Mutating a minibinder against a probable chorismate pyruvate-lyase

The target is a probable chorismate pyruvate-lyase from Gammaproteobacteria.

Target sequence: MQLNHHLTLALHYRWQPLKQINKQQIPASLWFWLTTSQSITAELKKRGQLTVEVIEDAWGKATPREKRRLSMKPRDAARVRTVLLKVDGRTVIYARSIIPANALRGHWRQVKHLHHKPLGGYLFKHRALKRSPIEVAALPKGLFTNHHTKIWARRSVFQQFGSGILVSEAFFETMA

Starting binder sequence: SLYKEASDALSEYAILVDAWRDSGKKSKKLRRKAAKVAKKIKKVSKKIGPSSDFWNAPAAELN

Every structure and binding outcome here was computed, and none was measured.

The first mutant was Y13N, in helix 1 of the binder. The starting design could not be placed reliably on the target, so Y13 had no known partners. Once the mutation was made, the binder was predicted to grip more loosely than the starting design. Its placement stayed uncertain, leaving no contacts to explain the drop.

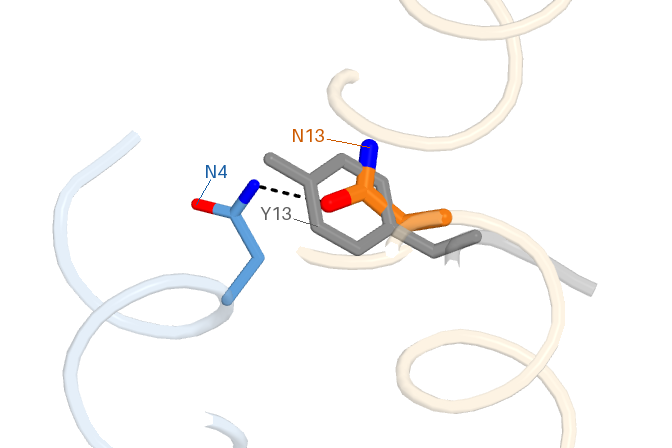
Y13N near target N4, with the old side chain gray, the new one orange and target residues blue, as in all the close-ups. Each close-up shows one of several predicted models, with close polar atoms joined by dashes; some don't hold up in repeat predictions, and the text doesn't count them.

R21H changed another helix 1 residue of the starting design with no known partners. It was expected to weaken the complex. Again no dependable binding mode emerged, and the binder kept R21.

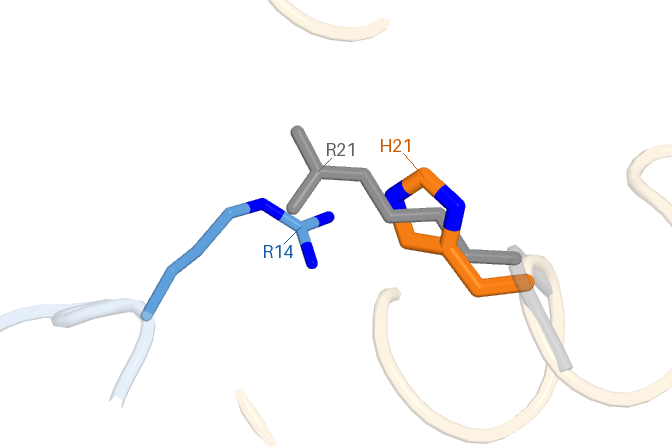
R21H near target R14.

I15L, also in helix 1, replaced an isoleucine whose contacts were likewise unknown. Versus the starting design, it was predicted to bind better. The binder now had a credible position, with L15 against target P64 and P74. Leucine favors helices more than isoleucine does and may have fitted those nonpolar proline rings better. This became the best design so far.

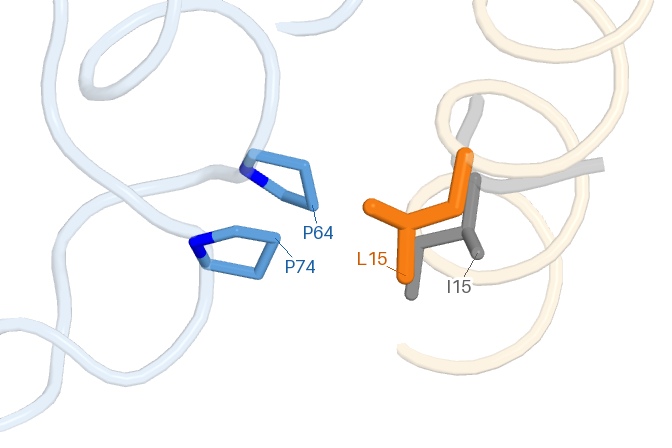
I15L with target P64 and P74.

D22Y replaced a helix 1 aspartate that formed a salt bridge with target R68. The mutant's predicted affinity was far lower than that of the best design so far. It had no well-defined position on the target, plausibly because a bulky, neutral tyrosine could not replace the charge pairing. D22 stayed.

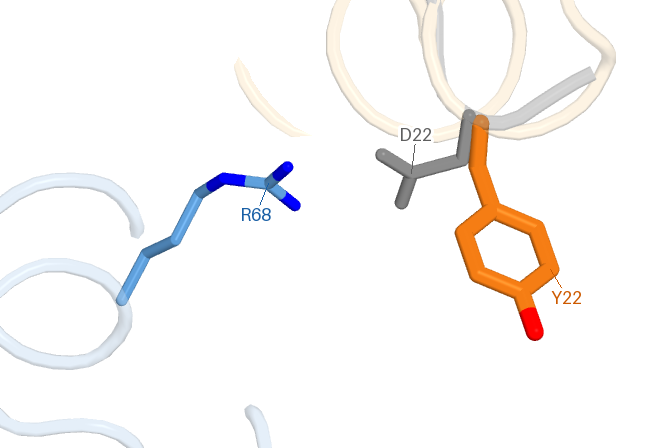
D22Y with target R68.

R21Y replaced the binder arginine that now lay near two other positive residues, target R14 and R65. Carrying it, the design was predicted to be a much weaker binder, and it was set aside. Its placement became unreliable. Removing an apparent repulsion had not helped, so the arginine may have been doing something the contacts did not reveal.

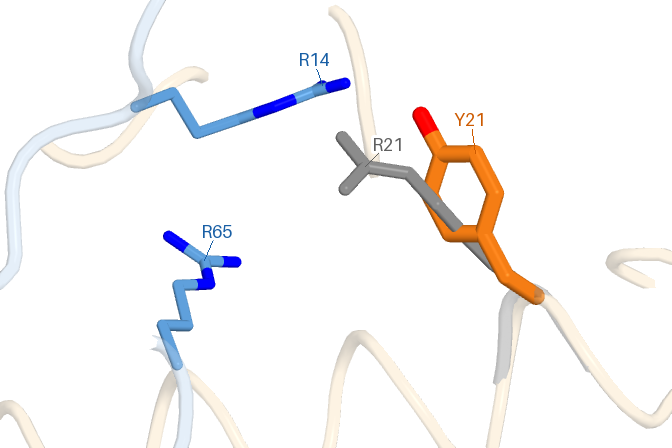
R21Y with target R14 and R65.

Y3N changed a tyrosine early in helix 1 that rested against target H5, H6 and L9 and hydrogen-bonded to H6. The model estimated that it diminished binding. The mutant could not be docked with confidence, and Y3 was retained. Asparagine can form hydrogen bonds, but probably lacked the reach and surface to cover this patch.

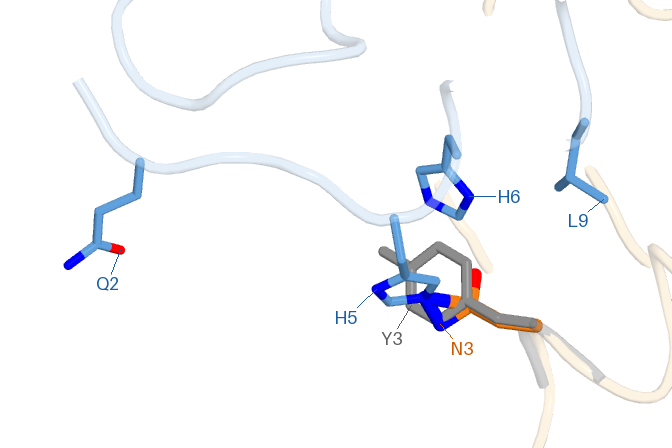
Y3N with target Q2, H5, H6 and L9.

P58Y replaced a helix 3 proline that made no consistent contact with the target. With this mutation, the binder was predicted to grip more tightly than the best design so far. Y58 lay against target H12 and Y13 and hydrogen-bonded to the backbone of target L9. Those additions apparently outweighed the losses elsewhere: binder L15 left target P74, binder D18 stopped packing against target R68, and binder E61 lost its salt bridge to target R14. P58Y was kept alongside I15L.

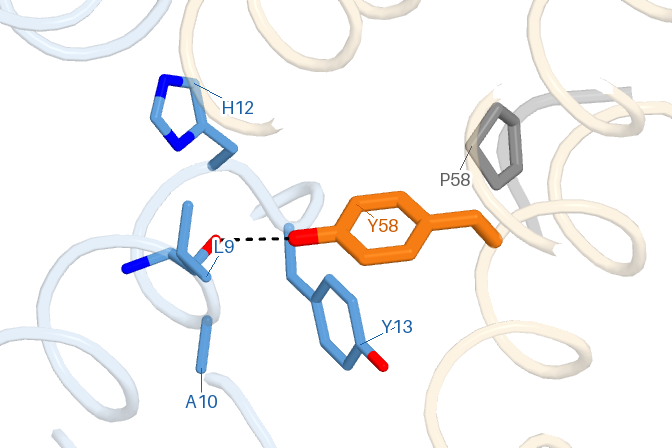
P58Y with target L9, A10, H12 and Y13.

S11D changed a helix 1 serine that hydrogen-bonded to target H12 and touched P64. It was expected to leave the complex about as strong as before. The aspartate preserved both interactions and added a salt bridge to target K61, while binder A6 lost touch with target L9. The cost of stripping water from the new charge may have offset the gain. S11 stayed.

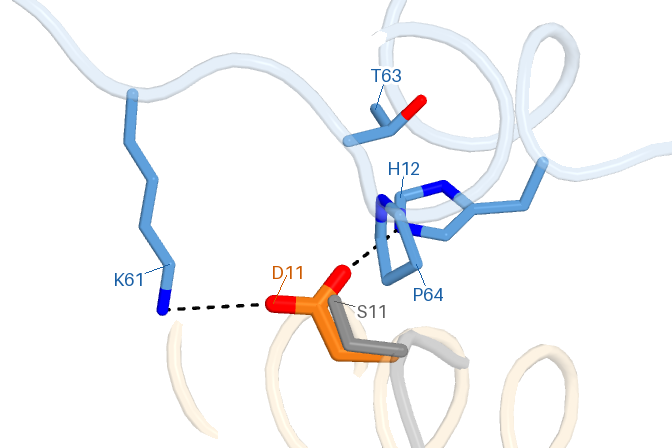
S11D with target H12, K61, T63 and P64.

R21K exchanged one positive residue for another at a binder position then close to target R14. Versus the best design so far, it was predicted to bind about equally well, and it was not adopted. The binder shifted, putting K21 near target R65. Binder L15 and D18 regained their packing on target P74 and R68, the hydrogen bond to target H12 passed from binder S11 to S7, and binder A6 and L10 left target L9. Together with the histidine and tyrosine results, this suggested that position 21 suited a long, flexible, positive side chain.

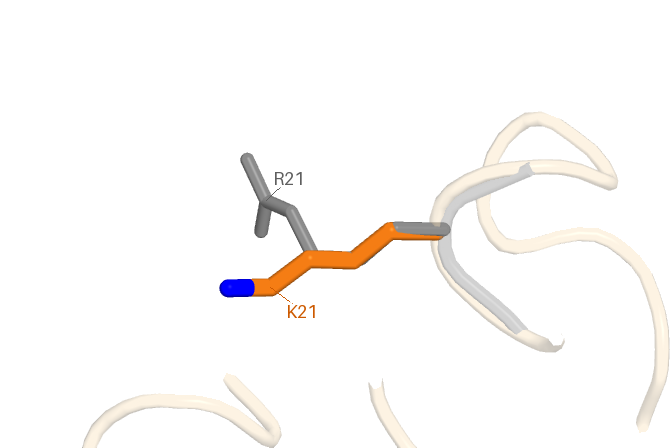
R21K, with no target residue close enough to be drawn.

D22A and Y58W came together. Binder D22 had paired with target R68, while Y58 had touched target H12 and Y13 and bonded to the L9 backbone. The double mutant's computed affinity was far below that of the best design so far. A22 had no regular partner, and W58 kept the ring packing but lost the hydrogen bond, although binder S51 gained contact with target G142. Either lost polar interaction could have mattered, and neither mutation was kept.

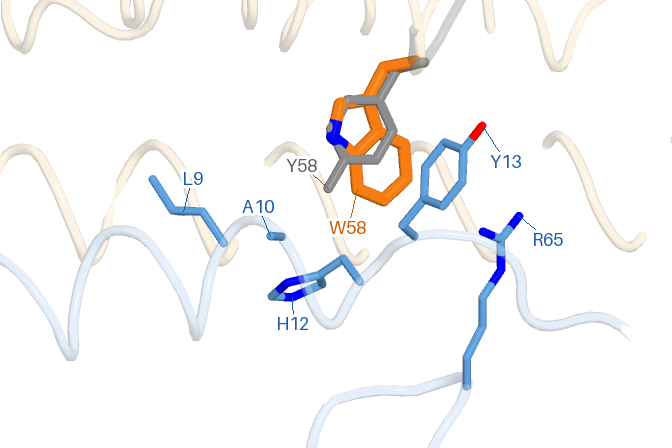
Y58W from the D22A/Y58W mutant, with target L9, A10, H12, Y13 and R65.

V17Y was also paired with Y58W. Binder V17, in helix 1, only grazed target R65, and Y58 had the contacts just described. Carrying both mutations, the design was predicted to be a far weaker binder. No trustworthy complex emerged, and both were dropped. Appearing in both double mutants made Y58W a suspect, but it was never tested alone.

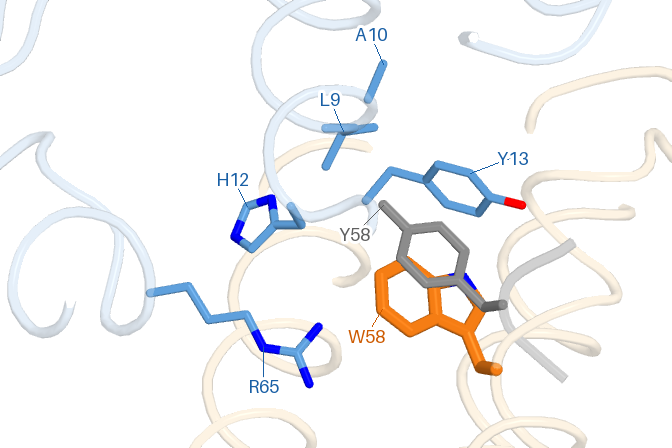
Y58W from the V17Y/Y58W mutant, with target L9, A10, H12, Y13 and R65.

E61A replaced a helix 3 glutamate that formed a salt bridge with target R65. The model estimated that it sharply diminished binding. The binder no longer had a clear position, suggesting that the charge pair helped anchor helix 3. E61 was retained.

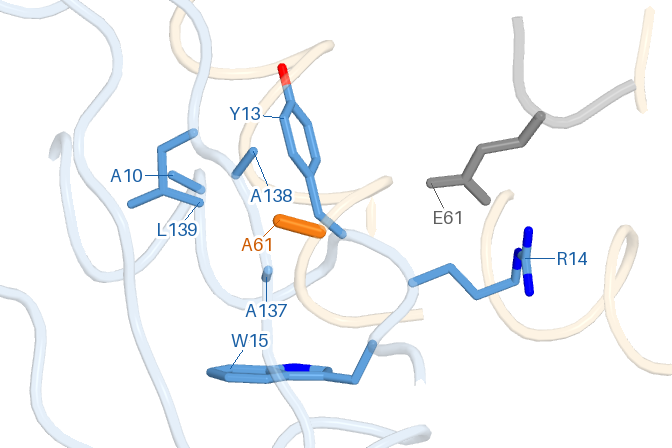
E61A with nearby target residues including A10, Y13, R14 and W15.

A14T changed a helix 1 alanine lying against target R65. Once it was made, the binder was predicted to grip more tightly than the best design so far. T14 still touched R65, and binder A6 lost contact with target L9, so the contacts did not explain the gain. The slightly larger side chain may have filled the space better. A14T was carried forward.

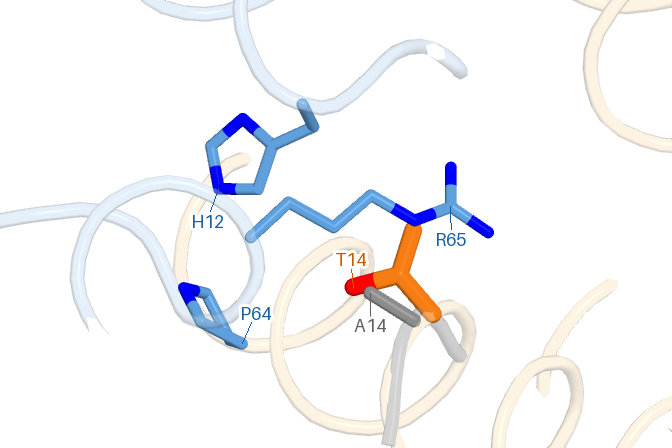
A14T with target H12, P64 and R65.

D18V replaced a helix 1 aspartate that formed salt bridges with target R65 and R68. It was expected to weaken the complex greatly. The mutant's placement was uncertain, probably because valine offered those arginines no countercharge. D18 stayed.

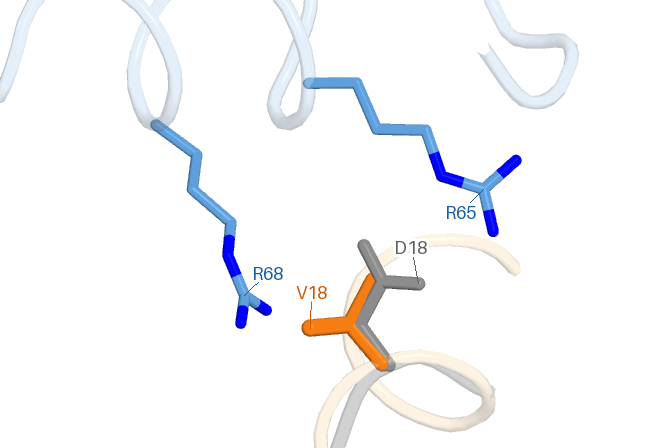
D18V with target R65 and R68.

L10T changed a helix 1 leucine nestled against target L9 and H12. Versus the best design so far, it was predicted to bind far worse and was discarded. T10 touched only H12. Binder Y3 moved from target L9 to Q2, binder P50 left target H6, and binder F54 lost its backbone hydrogen bond with target K141. Binder R21 also approached target R65. The shorter, more polar threonine seemed to loosen a nonpolar cluster that supported its neighbors.

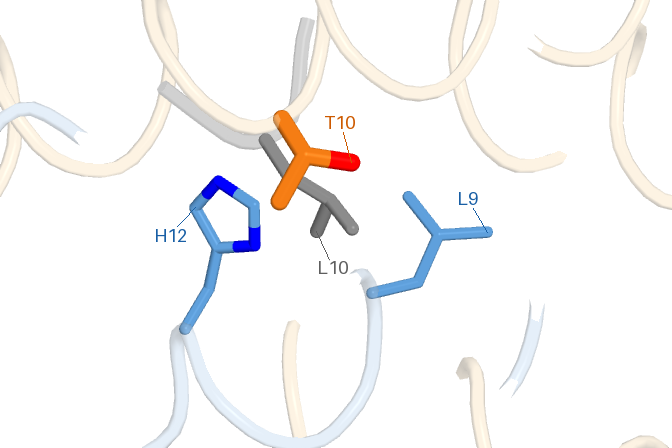
L10T with target L9 and H12.

S7W and P50Y were made together. Binder S7, in helix 1, had a backbone hydrogen bond to target H12, and binder P50, in the loop before helix 3, touched target H6. The mutant's predicted affinity was higher than that of the best design so far, and both mutations were kept. W7 spread across target T8, H12, K61, A62 and T63. Y50 lay against target H6, L9, G142 and L143 and hydrogen-bonded to H6. Binder Y3 gave up target H6 and, along with binder I48, reached target M1, while binder A6 replaced W55 against target L9. The larger rings probably buried more surface, though their separate contributions were unknown.

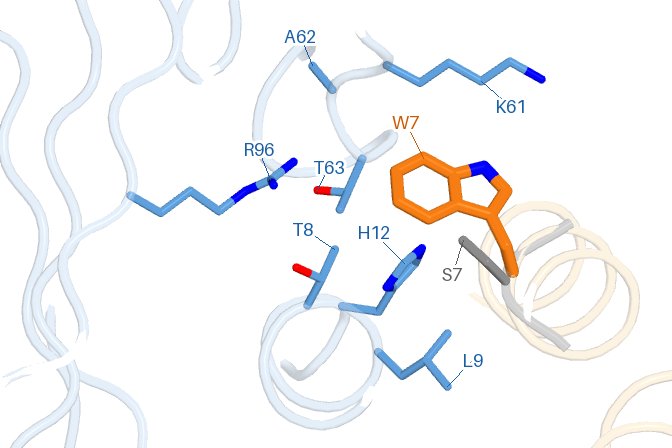
S7W from the S7W/P50Y mutant, with target T8, L9, H12, K61, A62, T63 and R96.

T14L replaced the binder threonine that by now touched target H12 and R65. Carrying leucine there, the design was predicted to be a much weaker binder, so T14 stayed. L14 had the same partners, but binder W7 left target A62, and the hydrogen bonds from binder S11 to target H12 and binder S51 to target G142 disappeared. The site apparently had room for a little more than alanine, while leucine may have wedged the surfaces apart.

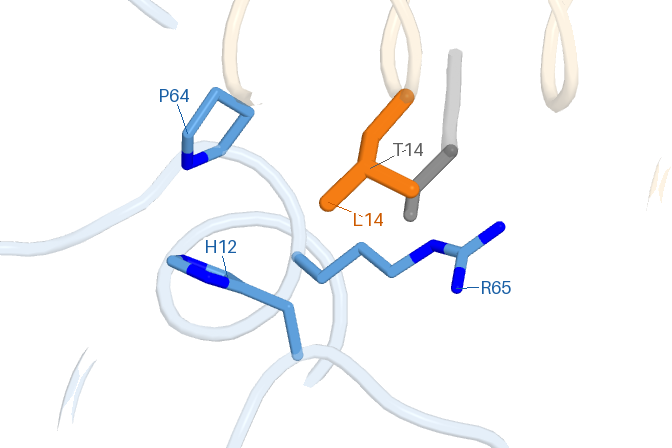
T14L with target H12, P64 and R65.

F54E changed a helix 3 phenylalanine that touched target A10, P140 and L143 and shared a backbone hydrogen bond with K141. The model estimated that it diminished binding, and F54 was retained. E54 touched target P140 and G142 and bonded to the G142 backbone, but no longer reached A10 or L143. Binder W7 gained contact with target L9, while binder Y50, S51 and Y58 lost hydrogen bonds to target H6, G142 and A10, respectively. A charged side chain was probably a poor match for this largely nonpolar spot.

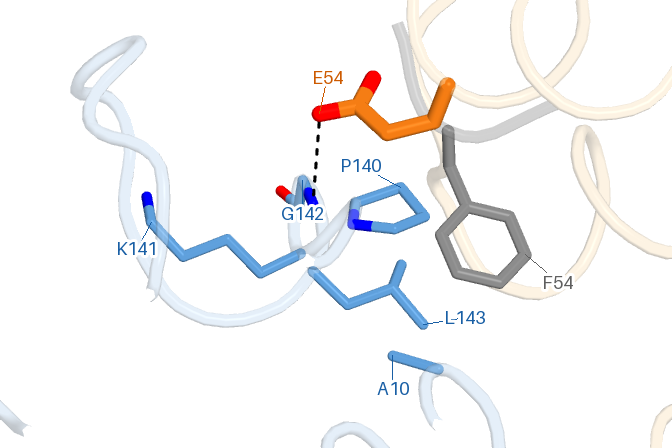
F54E with target A10, P140, K141, G142 and L143.

The best design overall carried S7W, A14T, I15L, P50Y and P58Y. It was predicted to bind far better than the starting design, with a confidently modelled interface.

Final binder sequence: SLYKEAWDALSEYTLLVDAWRDSGKKSKKLRRKAAKVAKKIKKVSKKIGYSSDFWNAYAAELN

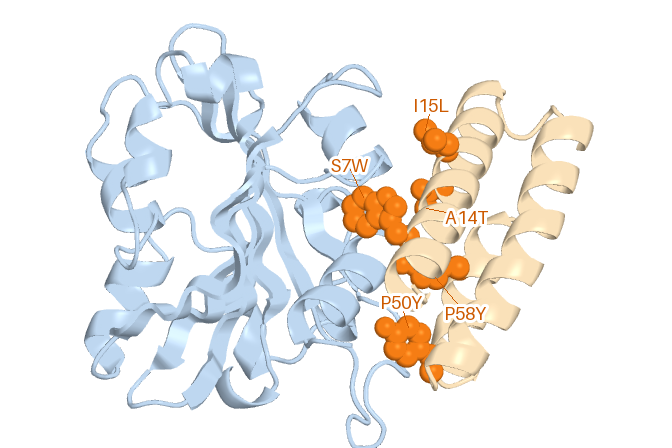
The final complex, with the target pale blue, the binder pale orange and the side chains that differ from the start as orange spheres.

The predictions favored a binder that covered the target's N-terminal helix, especially L9 and H12, and the P140 to L143 loop with large aromatic or nonpolar side chains. Binder Y3, L10, F54 and Y58 did this, as did W7 and Y50, which were supported only as a pair. Tyrosine at binder position 58 also supplied hydrogen bonds to the target backbone. Near target P64 and R65, fit seemed to matter more than bulk, with leucine preferred at binder position 15 and threonine at 14.

They also favored acidic side chains at binder positions 18, 22 and 61, facing target R65 and R68, although another acid at position 11 brought no predicted gain. Binder position 21 did comparably with arginine or lysine despite its positive neighbors on the target. The changes to avoid, by these predictions, were neutralizing those acids, putting smaller polar or charged residues at binder positions 3, 10 or 54, enlarging position 14 to leucine, and placing histidine or tyrosine at position 21.